# Editing a nanobody against ribonuclease VapC

A histidine, paired with a second one right beside it in a loop, is the landmark of this site on ribonuclease VapC from Solirubrobacterales. Nearby are another loop and helices bearing both nonpolar and charged side chains.

The target sequence: MGVALLDSSVVIAFLNGDDALHRAADRTVREVAREHGLAVSAVTIAEVLTGAKLGHHDETIMRRFLSEIVGARFPVEEQVAERAAELRAANRALRTPDALILATGDLHADVVVTGDAGWAKVRDVGCAIVAIDG

The starting nanobody: QVQLVETGGGLVQAGGSLRLSCAASGNISSIYNMGWFRQAPGKQRELVAAIVVSGFIAYADSVKGRFTISRDNTKGSVYLQMNSLKPEDTAVYYCAAFNISLHEPADYYWGRGTQVTVSS

Numbering runs sequentially along each chain and follows no antibody scheme. Every structure and binding effect here comes from computation, not experiment. The starting nanobody is the first running best, though it cannot be placed reliably on the target.

## Design 1: S101V and L102M

With S101V and L102M in CDR3, the design underperforms the start in silico. Valine removes a hydroxyl, and methionine replaces a branched side chain with a flexible one. The binding mode stays uncertain, and the two effects cannot be separated.

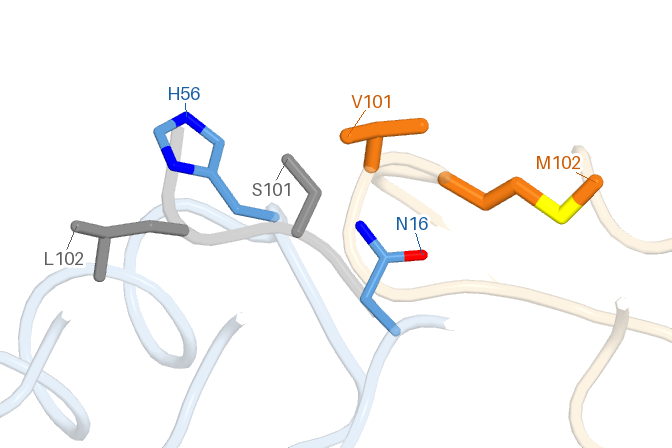
L102M and S101V near target N16 and H56, with the old binder laid onto the new pose, old side chains gray, new ones orange and target residues blue. In every panel, a dashed line is a polar contact in that particular model; only those that persist from model to model count as bonds in the text.

## Design 2: S101F

S101F gives weaker predicted binding. A small polar CDR3 residue becomes a large aromatic one, but neither version has trustworthy contacts to explain the loss.

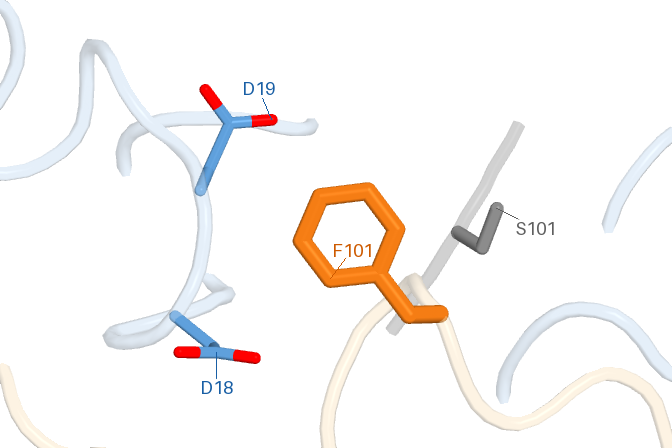
S101F near target D18 and D19, with the old binder laid onto the new pose.

## Design 3: F98I

F98I underperforms in silico. The CDR3 position stays hydrophobic while trading a flat ring for a smaller, branched shape. The nanobody's placement remains unresolved, so the cause is unclear.

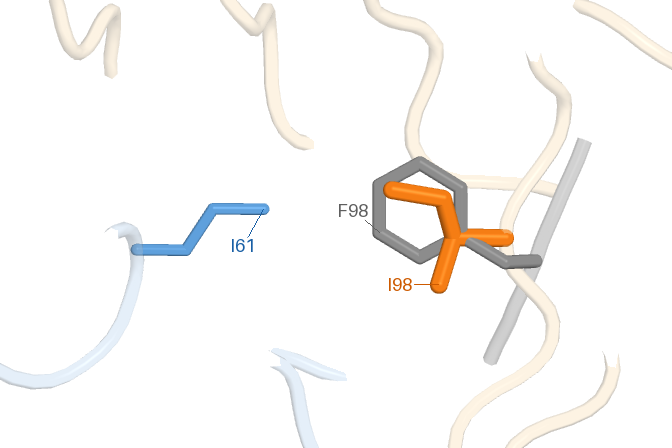
F98I and target I61.

## Design 4: N33R

Predicted binding is weaker with N33R. This puts a long, positive side chain where CDR1 has a short, neutral amide. Without a dependable pose, we cannot tell whether size or charge matters.

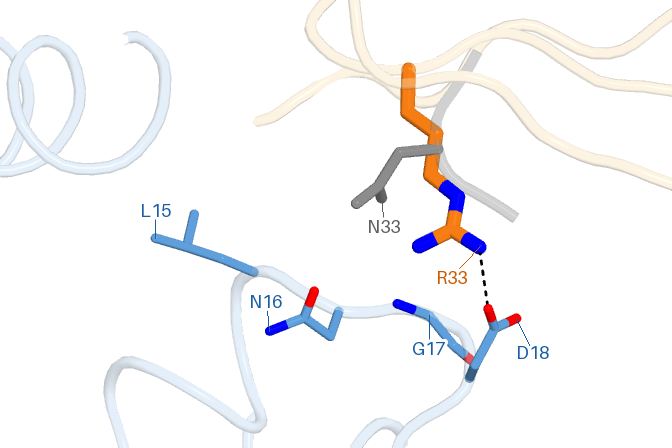
N33R beside target L15, N16, G17 and D18.

## Design 5: P105L

P105L leaves predicted binding about the same. Removing proline should loosen the CDR3 backbone, but no clear binding mode emerges. The start remains the running best.

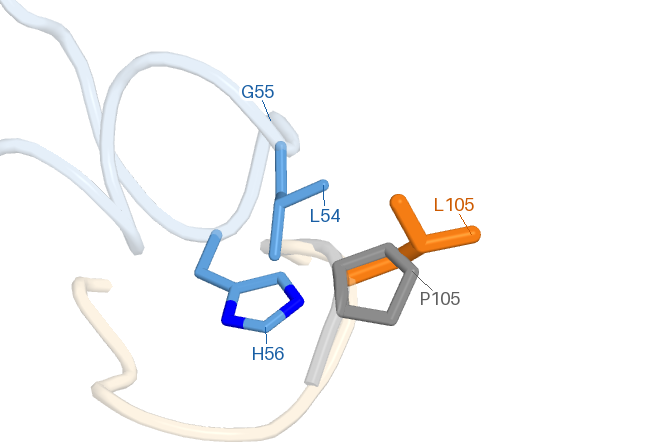
P105L beside target L54, G55 and H56.

## Design 6: L102S

The L102S design underperforms the start in silico. Serine gives up leucine's nonpolar bulk in CDR3, a possible cost, though the pose is too uncertain to identify a lost contact.

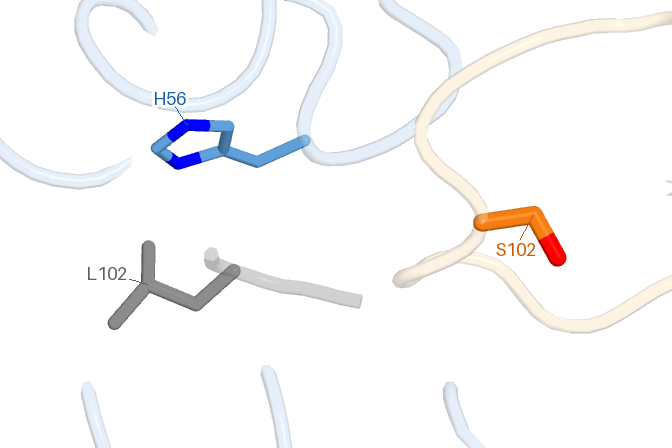
L102S near target H56, with the old binder laid onto the new pose.

## Design 7: V53I

With V53I, predicted binding is stronger, and the edit is carried forward. The nanobody now has a credible pose, with I53 of CDR2 resting against the target's N16 and G17. Glycine leaves the backbone exposed, and isoleucine's extra carbon may help cover it.

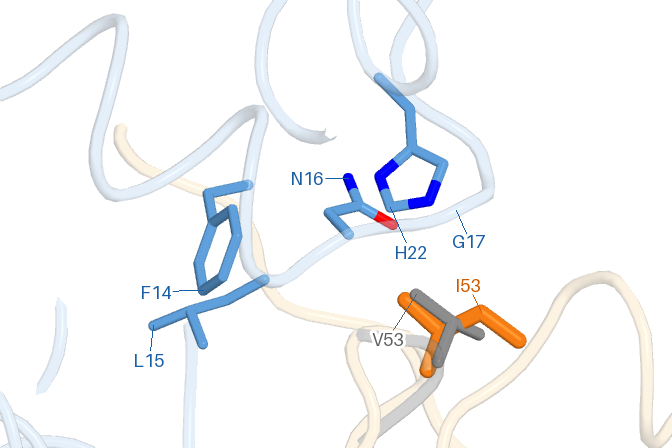
V53I with target F14, L15, N16, G17 and H22.

## Design 8: S54T and I100F

Together, S54T and I100F outperform the running best in silico, and both are kept. In CDR2, T54 retains serine's contact with target F14 and its backbone hydrogen bond to target R30, and adds a contact with target D26.

In CDR3, I100 touches target L15 and H57 and hydrogen-bonds through its backbone to target N16. F100 preserves all this and also reaches target I61 and M62, nonpolar partners well suited to a ring. Elsewhere, binder I53 loses contact with target N16, and binder A106 with target H56. This design alone cannot divide the credit between the edits.

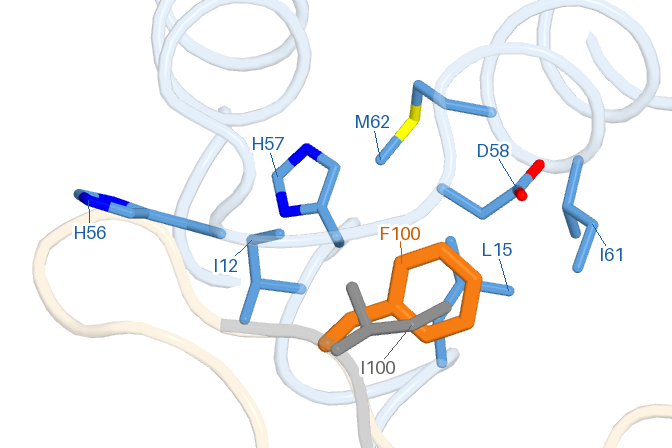
I100F among target I12, L15, H56, H57, D58, I61 and M62.

## Design 9: S101T and L102F

The pair S101T and L102F makes no real difference to predicted binding and is not kept. T101 retains the backbone hydrogen bond to target H57 and adds hydrogen bonding to the backbone of target H56. F102 keeps leucine's links to target I12 and H56 but exchanges target V48 for S8. Binder F100 also gains contact with target N16. Gains and losses may cancel, so a richer set of contacts need not mean progress.

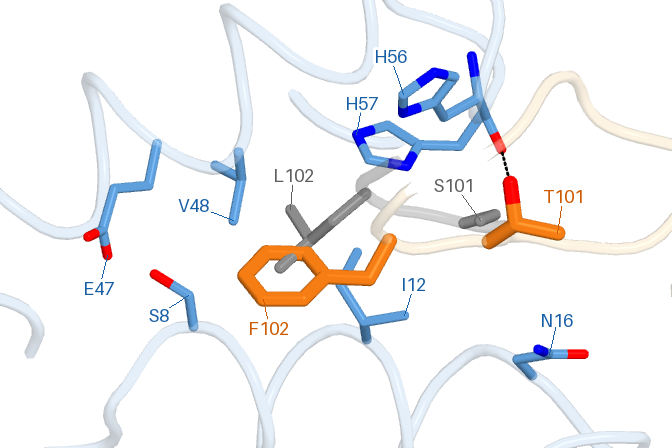
L102F and S101T with target S8, I12, N16, E47, V48, H56 and H57.

## Design 10: L102W

L102W weakens predicted binding. Tryptophan keeps the contact with target I12 and the backbone hydrogen bond to target H56, but leaves target V48 and meets the polar S8 and E47. Both rings tried here lose V48, suggesting that leucine fits this hydrophobic spot better.

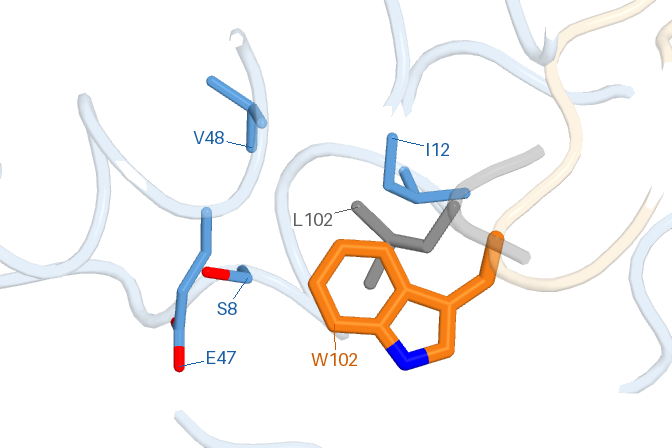
L102W with target S8, I12, E47 and V48.

## Design 11: N99G

N99G outperforms the running best in silico and joins it. In CDR3, N99 lies against target N16 and hydrogen-bonds to it and to the backbone of target G17, whereas G99 only grazes target N16 and H57. Binder L102 gains contact with target E47, and binder D107 moves near the similarly negative target D18.

These contacts do not readily explain the gain. Glycine may let the loop settle more comfortably, and hydrogen bonds that merely replace those with water can be worth little.

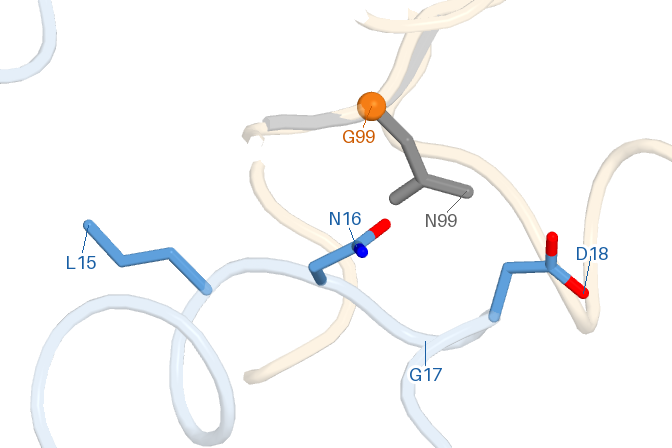
N99G beside target L15, N16, G17 and D18.

## Design 12: E104R

Predicted binding is far weaker with E104R. In the running best, E104 of CDR3 hydrogen-bonds through its backbone to target H56; with arginine, the nanobody has no reliable placement. Arginine could make the same backbone bond, so its reversed charge or greater length may be responsible.

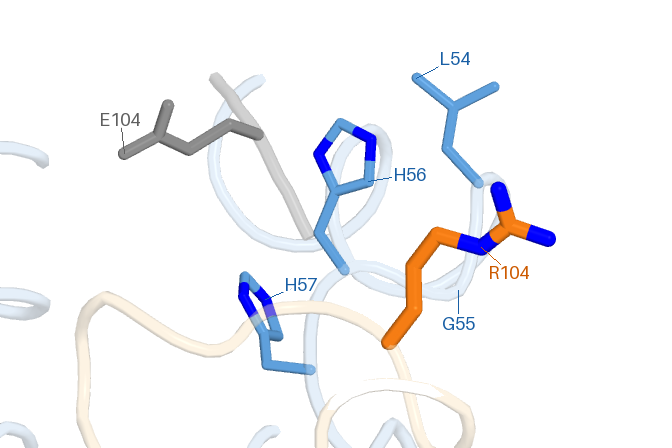
E104R near target L54, G55, H56 and H57, with the variant laid onto the earlier design's pose.

## Design 13: A58V

A58V strengthens predicted binding and enters the running best. Alanine at this CDR2 position touches target R64, while valine also reaches target I61. The added methyl groups probably fill space between that isoleucine and the nonpolar stem of the arginine.

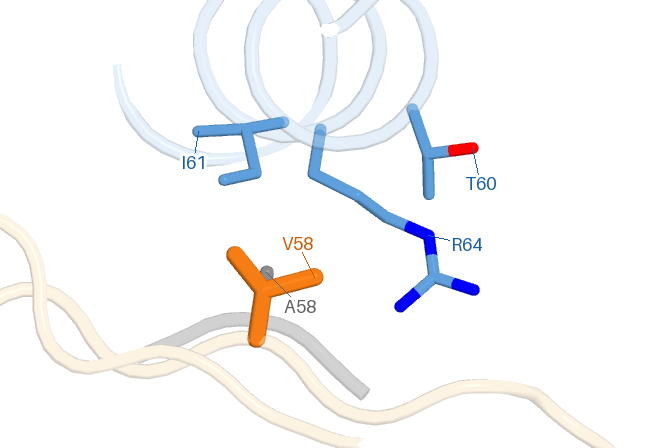
A58V with target T60, I61 and R64.

## Design 14: F100I

F100I, which restores the starting residue, underperforms the running best in silico by a wide margin. Isoleucine holds on to target L15 and H57 and the backbone hydrogen bond to target N16, but loses target I61 and M62. Binder L102 also loses contact with target S8. With T54 unchanged, this isolates the value of F100 in the current background, probably its reach across the hydrophobic patch.

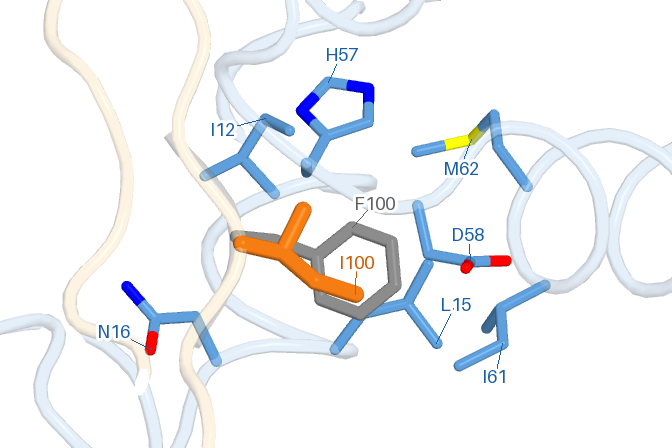
F100I among target I12, L15, N16, H57, D58, I61 and M62.

## Design 15: F100M

With F100M, predicted binding is weaker. Methionine keeps target L15, H57 and the backbone hydrogen bond, and leans against target N16, but it too misses target I61 and M62. A long hydrophobic chain apparently cannot replace the broad, rigid ring.

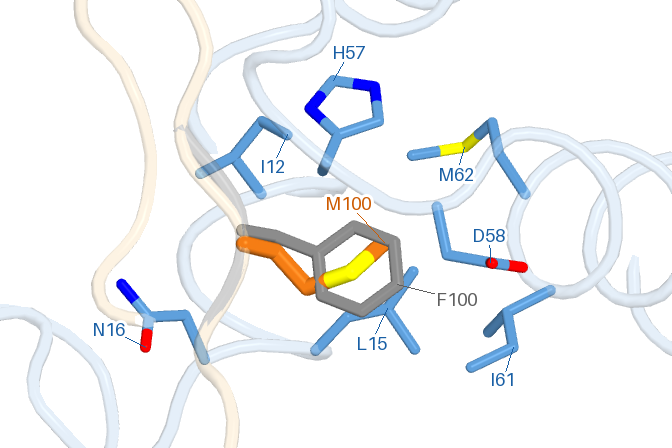
F100M among target I12, L15, N16, H57, D58, I61 and M62.

## Design 16: V52M

The V52M design greatly underperforms in silico. V52 of CDR2 sits against target L15, and with methionine the binding mode becomes uncertain. The longer side chain may crowd a space that suits compact valine.

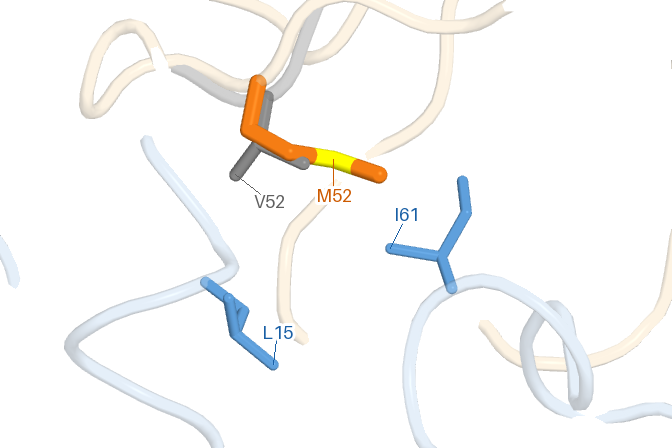
V52M near target L15 and I61, with the variant laid onto the earlier design's pose.

## The overall best

Design 13 is the overall best, carrying V53I, S54T, A58V, N99G and I100F. Its predicted binding is far stronger than the start's, with moderate confidence in the modelled interface.

Its sequence: QVQLVETGGGLVQAGGSLRLSCAASGNISSIYNMGWFRQAPGKQRELVAAIVITGFIVYADSVKGRFTISRDNTKGSVYLQMNSLKPEDTAVYYCAAFGFSLHEPADYYWGRGTQVTVSS

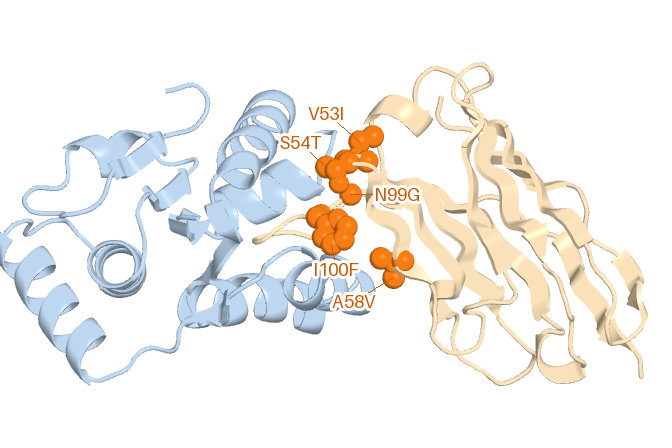
The whole final complex, with the target pale blue, the binder pale orange and side chains that differ from the start as orange spheres.

## What this target wants from a binder

The predictions favor well-fitted hydrophobic cover for target L15, I61 and M62. Phenylalanine at binder position 100 spans this patch, with valine at 52 against L15 and valine at 58 against I61. Binder L47, A50 and F98 also surround target I61, and binder F56 lies along target R64, F65, E68 and I69. At the edges, the predictions favor isoleucine at binder 53, by target G17 and H22, and leucine at 102, by target I12 and V48. Glycine is preferred to asparagine at binder 99, while the separate value of T54 is unknown.

The polar contacts rely largely on backbone. Binder S101, L102, E104 and A106 hydrogen-bond through theirs to the target's H56 and H57, which suggests preserving the shape of CDR3. Binder N33 hydrogen-bonds to the backbone of target L15, and binder D61 forms a salt bridge with target R64. Like charges remain close between binder D107 and target D18, and between binder K64 and target R64, but no design edits them.

The predictions argue most strongly against methionine at binder 52, isoleucine at 100 and arginine at 104, and also against methionine at 100 and tryptophan at 102. N33R, F98I, S101F and L102S fare poorly too, though only in a nanobody with an uncertain pose. Overall, they favor side chains sized to reach the target's nonpolar surface without crowding it.